The binder covers a mostly helical surface of a type II toxin-antitoxin system toxin of the death-on-curing family, from an unclassified Mesotoga. Tyrosines and small residues such as glycine and alanine line much of this surface, with a cluster of arginines beside them.

Target sequence: MKNYRSIEWLSEETVNWAIDLLAREHPNDPINIINNGPLCYVSGLCAVSEYYEDNVLMLAAVVIRSIIRGHPLYDGNKRLDMFLGETFLNKNGYKLNVDNDEIVEIAVRVADSNKNWERAEIYNWLLGCCIKSSRQEFEKR

Starting binder, 74 residues: MKLDVDLGEIMLELFENGVDFKTALKILKGIAIILLNYAILDEEERKELIKQYIIVIKMEPNYNGNFKKKKIIN

All structures and effects on binding described here come from computation rather than experiment. Each step mutates the template, the best design so far, and is compared with it. The starting binder is the first template.

## Step 1: D6Y + M11Y + K58L

Binder Asp6 forms a salt bridge with target Arg119, Met11 rests on target Tyr41, and Lys58 grazes target Ala47 and Glu50. The mutations are predicted to weaken binding greatly and are dropped. The variant has no reliable pose, though a lost charge pair or crowding at Tyr41 could be responsible.

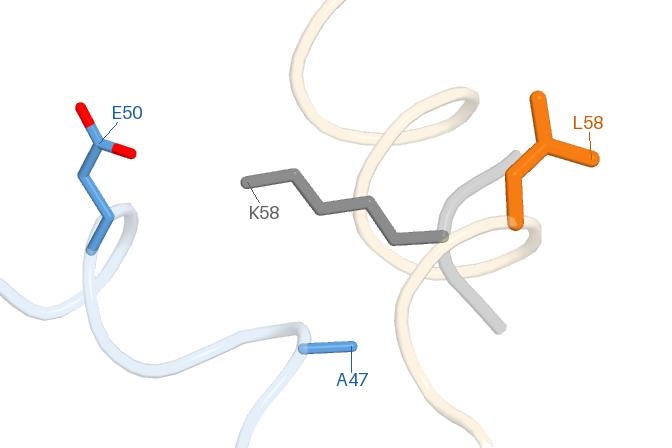
K58L near target Ala47 and Glu50, with the variant overlaid on the template's pose (old side chain gray, new one orange, target residues blue). Dashes in these pictures mark polar contacts in a single prediction; the description keeps to bonds found in a majority of the models.

## Step 2: L12K + F15L + N66D

Binder Leu12 lies against target Arg65, Ser66 and Arg69, while Phe15 covers target Gly37, Pro38 and Gly70. The backbones of Phe15 and Asn66 hydrogen-bond to target Asn35 and Asn16, respectively. Predicted binding falls sharply, and the template stays. No placement is trustworthy; plausibly, lysine is repelled by the arginines and leucine covers less than the ring.

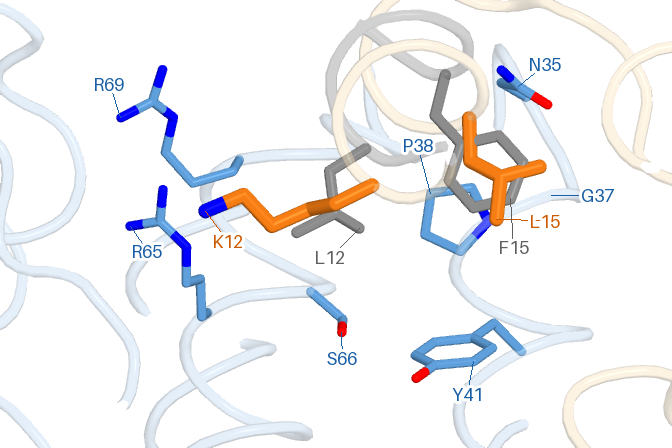
L12K + F15L overlaid on the template's pose, with target Gly37, Pro38, Arg65, Ser66 and Arg69.

## Step 3: G8E + N64W

Neither Gly8, in the binder's first helix, nor Asn64, in a loop, holds a steady target contact. The pair is predicted to strengthen binding and enters the template. Glu8 hydrogen-bonds to target Tyr41 and Tyr52 and forms a salt bridge with Arg119, a good match for a carboxylate. Trp64 makes no lasting contact here, so Glu8 is the likelier cause, although it is not tested alone.

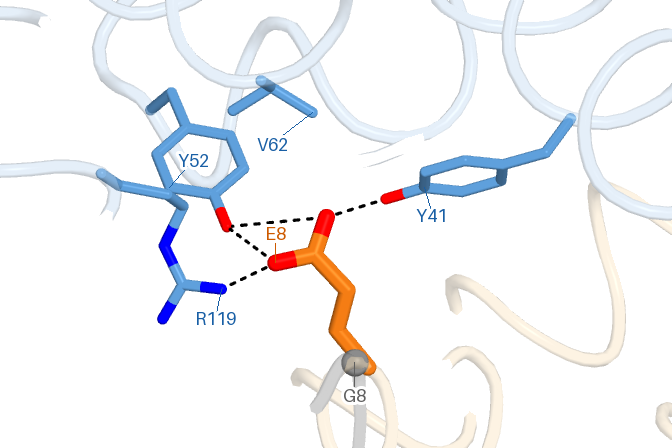
G8E with target Tyr41, Tyr52, Val62 and Arg119.

## Step 4: M1N + F21Y + F67I

Binder Met1 has no stable contact. Phe21, in the second helix, sits on target Gly37, Cys40 and Tyr41, and loop residue Phe67 spans target Glu12, Val15, Asn16, Leu39, Cys40 and Ser43. Predicted binding is essentially unchanged, so the template stands. Tyr21 keeps the same neighbors, while Asn1 and Ile67 are unengaged. The contacts do not explain why losing the Phe67 patch costs so little.

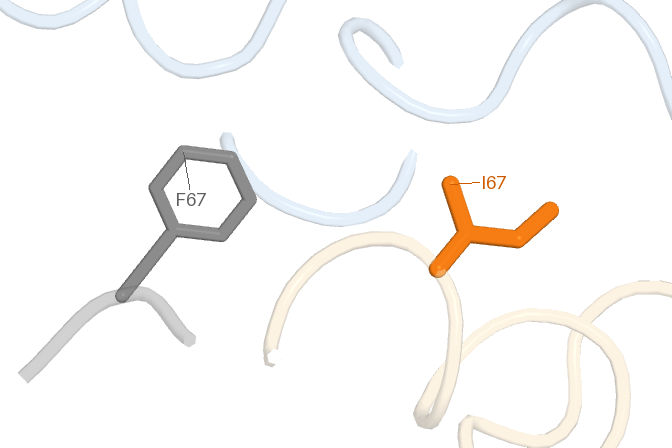
F67I with the old binder overlaid on the new pose; no target residue is near enough to draw.

## Step 5: F15N + N66R

Binder Phe15 covers target Gly37, Pro38 and Gly70, and Asn66 now only brushes target Glu12 and Asn16. This variant is predicted to weaken binding severely and is discarded. Its pose is uncertain, but a small polar amide probably cannot replace a ring lying on glycine and proline.

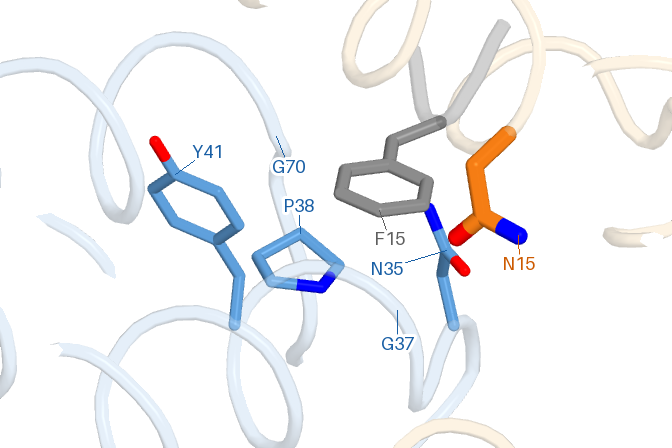
F15N with target Asn35, Gly37, Pro38, Tyr41 and Gly70.

## Step 6: E9D + I54K + K71E

Binder Glu9 pairs with target Arg65 and Arg69; Ile54 and Lys71 have no steady partners. The predicted effect is negligible, and the mutations are not kept. Asp9 bridges to target Arg65 and Arg119 but approaches the like-charged Glu118, Lys54 stays free, and Glu71 skims target Asn32. Either acid seems able to find an arginine from position 9.

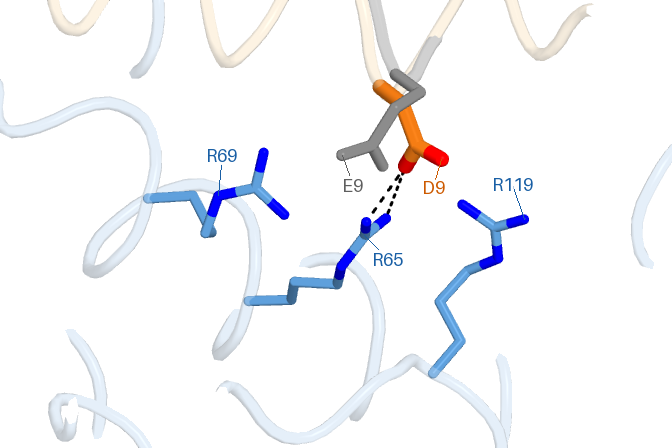
E9D with target Arg65, Arg69 and Arg119.

## Step 7: E9D + E16K + N62F

Binder Glu9 pairs with target Arg65 and Arg69, Glu16 also pairs with Arg69, and loop residue Asn62 lightly touches target Cys40 and Gly44. Together the mutations are predicted to strengthen binding, and all three are carried forward.

The pose shifts. Phe62 lies over target Gly44, Cys46 and Ala47, whose small size leaves room for a ring. Lys16 gives up the salt bridge but contacts target His71 and makes a backbone-to-backbone hydrogen bond with Gly70. Asp9 keeps target Arg65, still near Glu118, and Glu8 gains a bridge to Arg65. Since E9D was part of a neutral set in step 6, the other two mutations more likely account for the gain.

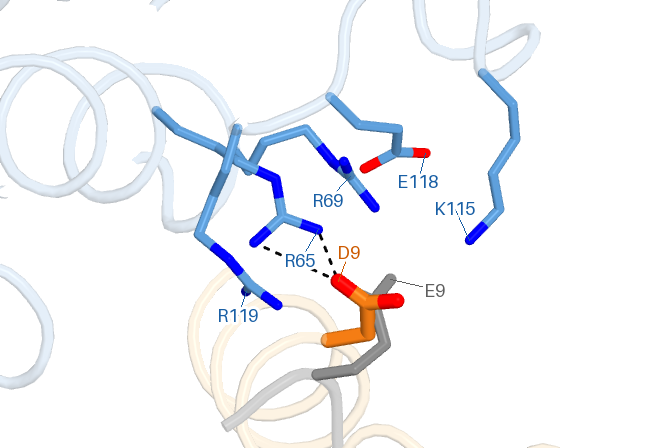
E9D with target Arg65, Arg69, Glu118 and Arg119.

## Step 8: V19S + E48W + K58Y

The backbone of binder Val19 hydrogen-bonds to target Asn35. In the third helix, Glu48 hydrogen-bonds to target Tyr51, and Lys58 leans on target Ala47 and Val48. Binding is predicted to weaken substantially, so the template is retained. Ser19 keeps the backbone bond, but Trp48 finds no partner and Tyr58 makes only glancing contact. Binder Trp64, which in the template has settled against target Glu12, Val15 and Asn16, loses these contacts. The bulky rings may disturb the seating of the helix and following loop.

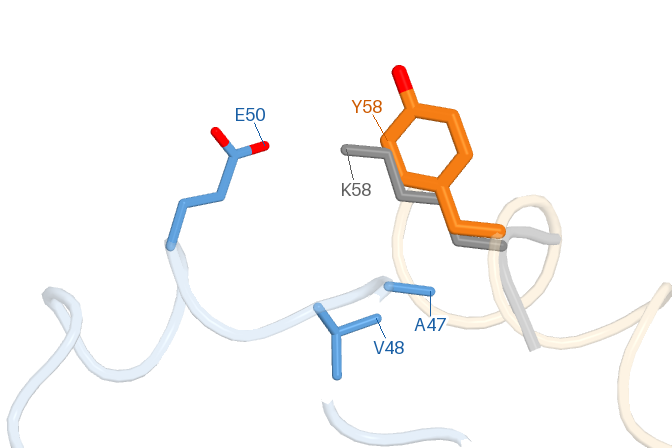
K58Y with target Ala47, Val48 and Glu50.

## Step 9: M1N + F21Y + M59L

Binder Met1 is free, Phe21 sits on target Gly37, Cys40 and Tyr41, and Met59 fills the space by target Tyr41, Gly44, Leu45 and Val48. The set is predicted to strengthen binding and becomes the template. Asn1 remains free, Tyr21 keeps its neighbors, and Leu59 retains all but Leu45. The first two mutations appeared in the neutral step 4, which tentatively points to M59L. A less flexible side chain may suit this hydrophobic site, but the contacts show no clear gain.

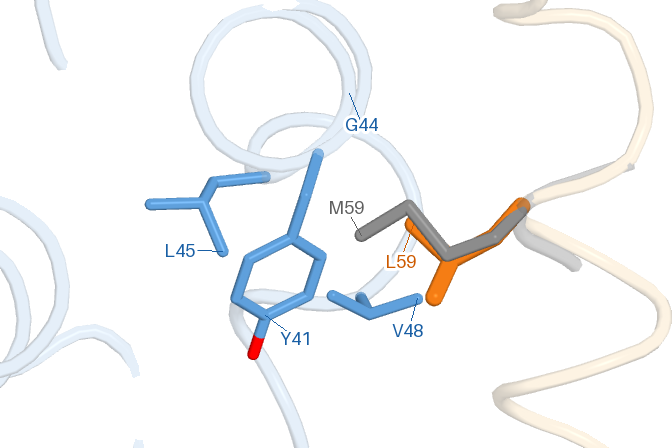
M59L with target Tyr41, Gly44, Leu45 and Val48.

## Step 10: E13D + F67I

Binder Glu13 has no steady contact, and Phe67 by now just grazes target Asn36. Predicted binding hardly moves, and neither mutation is adopted. Asp13 gains a salt bridge with target Arg69, while Ile67 is unengaged. An added ion pair need not help, perhaps because water solvates both partners well.

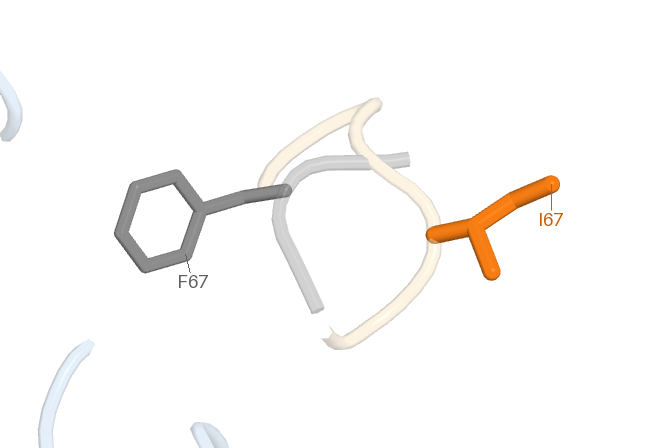
F67I with the old binder overlaid on the new pose; no target residue lies within drawing range.

## Step 11: G18A + E48A + K68R

Binder Gly18, in a loop, brushes target Asn35; Glu48 lies against and hydrogen-bonds to target Tyr51; Lys68 is free. A large loss of binding is predicted, and the template is kept. The variant cannot be placed reliably. Alanine cannot make the Glu48 side-chain bond, and the loop may need glycine's flexibility.

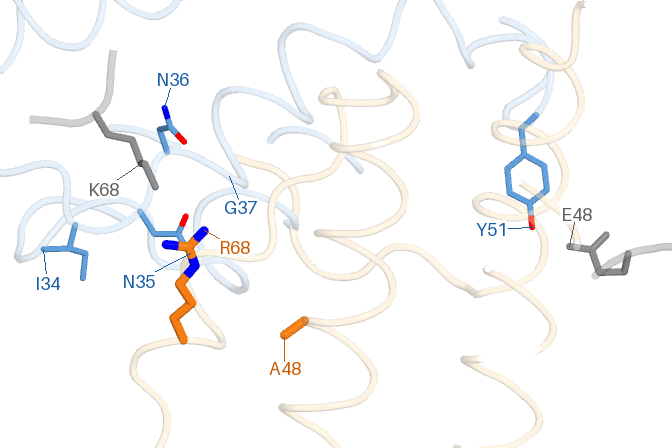
E48A + K68R overlaid on the template's pose, with target Asn35, Asn36 and Tyr51.

## Step 12: E8T + Y21F

Binder Glu8 engages target Tyr41, Tyr52, Arg65 and Arg119, and Tyr21 sits on target Gly37, Cys40 and Tyr41. The pair is predicted to weaken binding and is set aside. Phe21 preserves its contacts, whereas Thr8 keeps only a hydrogen bond to Arg119. Short, uncharged threonine is the probable cause, as it replaces neither the salt bridges nor the bonds to the tyrosines.

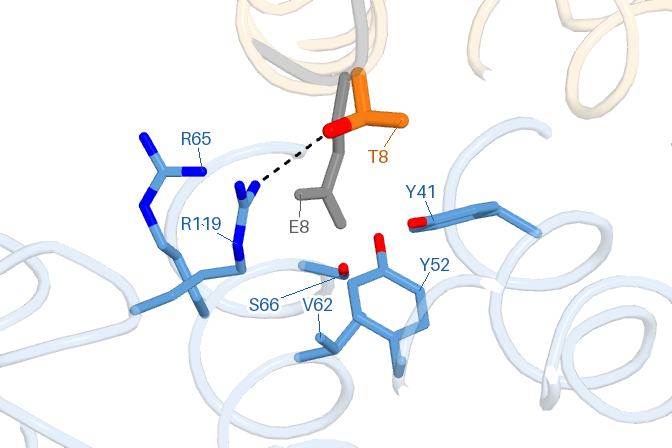
E8T with target Tyr41, Tyr52, Arg65 and Arg119.

## Step 13: F15N + Q52M + I72L

Binder Phe15 covers target Gly37, Pro38 and Gly70, Gln52 rests on target Tyr51, and Ile72 is free. These mutations are predicted to weaken binding markedly and are not retained. In a shifted pose, Asn15 hydrogen-bonds to target Asn35 but leaves the ring's patch, while Met52 and Leu72 only skim target Tyr51 and Arg24, respectively. Binder Lys16 loses its bond to Gly70, suggesting that the ring helps seat the first helix.

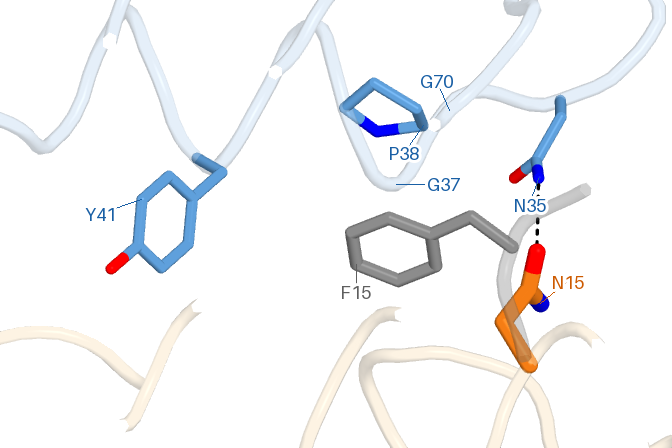
F15N with target Asn35, Gly37, Pro38 and Gly70.

## Step 14: E8R + L59D + K71L

Binder Glu8 bonds to target Tyr41, Tyr52, Arg65 and Arg119; Leu59 nestles among target Tyr41, Gly44 and Val48; Lys71 grazes target Ile31 and Asn32. The prediction is for much weaker binding, leaving the template in place. No dependable pose emerges. Arg8 would face two arginines and Asp59 would bury a charge, and either could be costly.

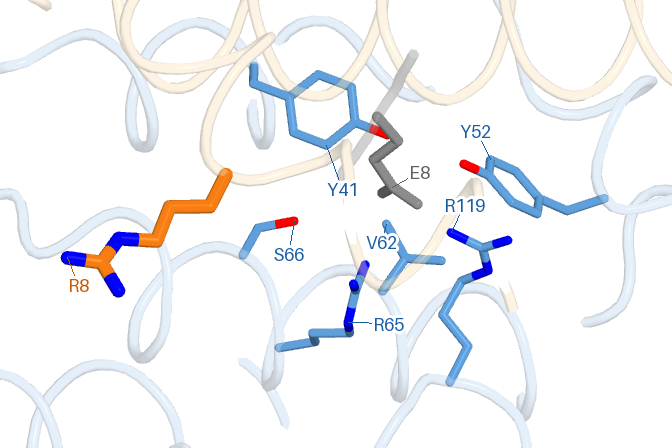
E8R overlaid on the template's pose, with target Tyr41, Tyr52, Arg65 and Arg119.

## Step 15: D6Q + F15Y + V19L

Binder Asp6 pairs with target Arg119, Phe15 covers target Gly37, Pro38 and Gly70, and the Phe15 and Val19 backbones bond to target Asn35. Binding is predicted to weaken, and the variant is dropped. Tyr15 and Leu19 keep these contacts, but neutral Gln6 only brushes target Tyr51 and Arg119. The missing salt bridge may matter, as may the lost hydrogen bonds from binder Lys16 and Trp64 to target Gly70 and Ser43.

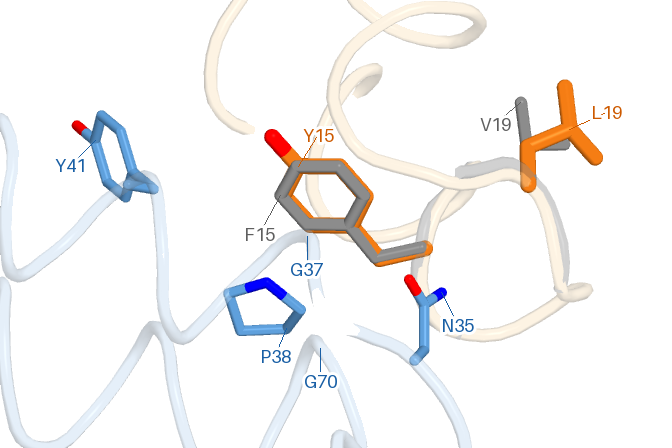
F15Y + V19L with target Asn35, Gly37, Pro38 and Gly70.

## Step 16: D6E + K51P

Binder Asp6 pairs with target Arg119, and Lys51, in the third helix, lightly touches target Tyr51. The pair is predicted to weaken binding considerably and is not kept. The pose shifts: Glu6 bridges to target Arg65 near the like-charged Glu118, Pro51 makes no steady contact, and binder Glu8 loses its bond to target Tyr41. Proline may distort the helix, and the longer acid may fit the arginine cluster less well.

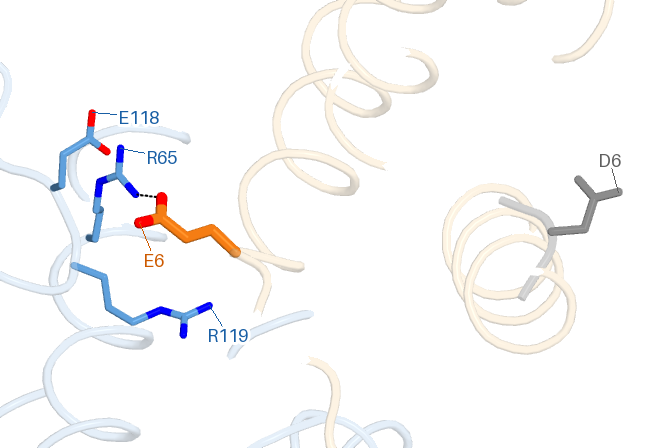
D6E with target Arg65, Glu118 and Arg119, the old binder overlaid on the new pose.

## Step 17: E8A + L59F + K69R

Binder Glu8 engages target Tyr41, Tyr52, Arg65 and Arg119, Leu59 contacts target Tyr41, Gly44 and Val48, and Lys69 is free. Predicted binding drops steeply, so the template is unchanged. The pose is unresolved. Alanine removes the carboxylate, but the starting binder had a defined pose with glycine there, so crowding by Phe59 may also contribute.

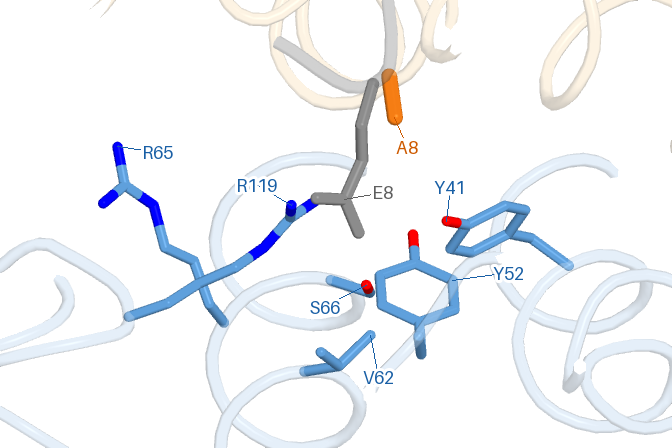
E8A with target Tyr41, Tyr52, Arg65 and Arg119.

## Final design and target preferences

The best design comes from step 9 and carries M1N + G8E + E9D + E16K + F21Y + M59L + N62F + N64W. It is predicted to bind far more strongly than the starting binder, with a confidently modelled interface.

Final sequence: NKLDVDLEDIMLELFKNGVDYKTALKILKGIAIILLNYAILDEEERKELIKQYIIVIKLEPFYWGNFKKKKIIN

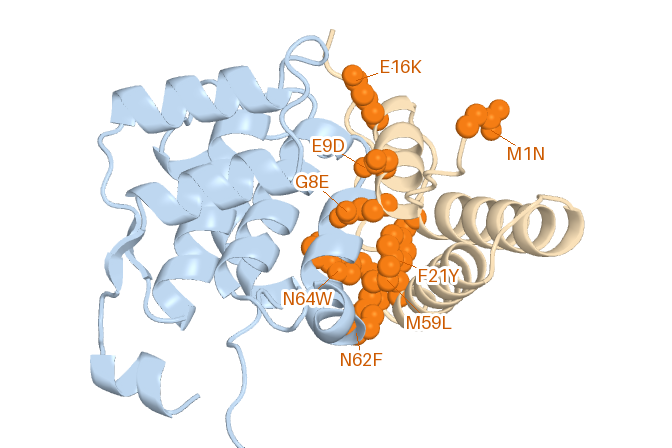
The final complex, with the target pale blue, the binder pale orange and side chains that differ from the start as orange spheres.

Because mutations were made in groups, individual preferences are inferences. The predictions favor acids facing target Arg65 and Arg119: aspartate at binder position 6, either acid at 9, and especially glutamate at 8, which also reaches target Tyr41 and Tyr52.

Over the target's small residues, they favor rings: phenylalanine at binder position 15 on Gly37, Pro38 and Gly70, phenylalanine or tyrosine at 21 on Gly37, Cys40 and Tyr41, and phenylalanine at 62 on Gly44, Cys46 and Ala47. Binder Trp64 ends up covering the patch once held by Phe67 and hydrogen-bonds to target Ser43. Position 59 appears to suit leucine. Binder Met11, Leu12 and Ile55 add hydrophobic contact, Glu48 bonds to target Tyr51, and backbone bonds from positions 15, 16 and 19 hold target Asn35 and Gly70.

The predictions argue against positive charge at binder positions 8 and 12, replacing Phe15 or Glu48, a charge or ring at 59, and proline in the third helix. Extra salt bridges alone offer no assured gain.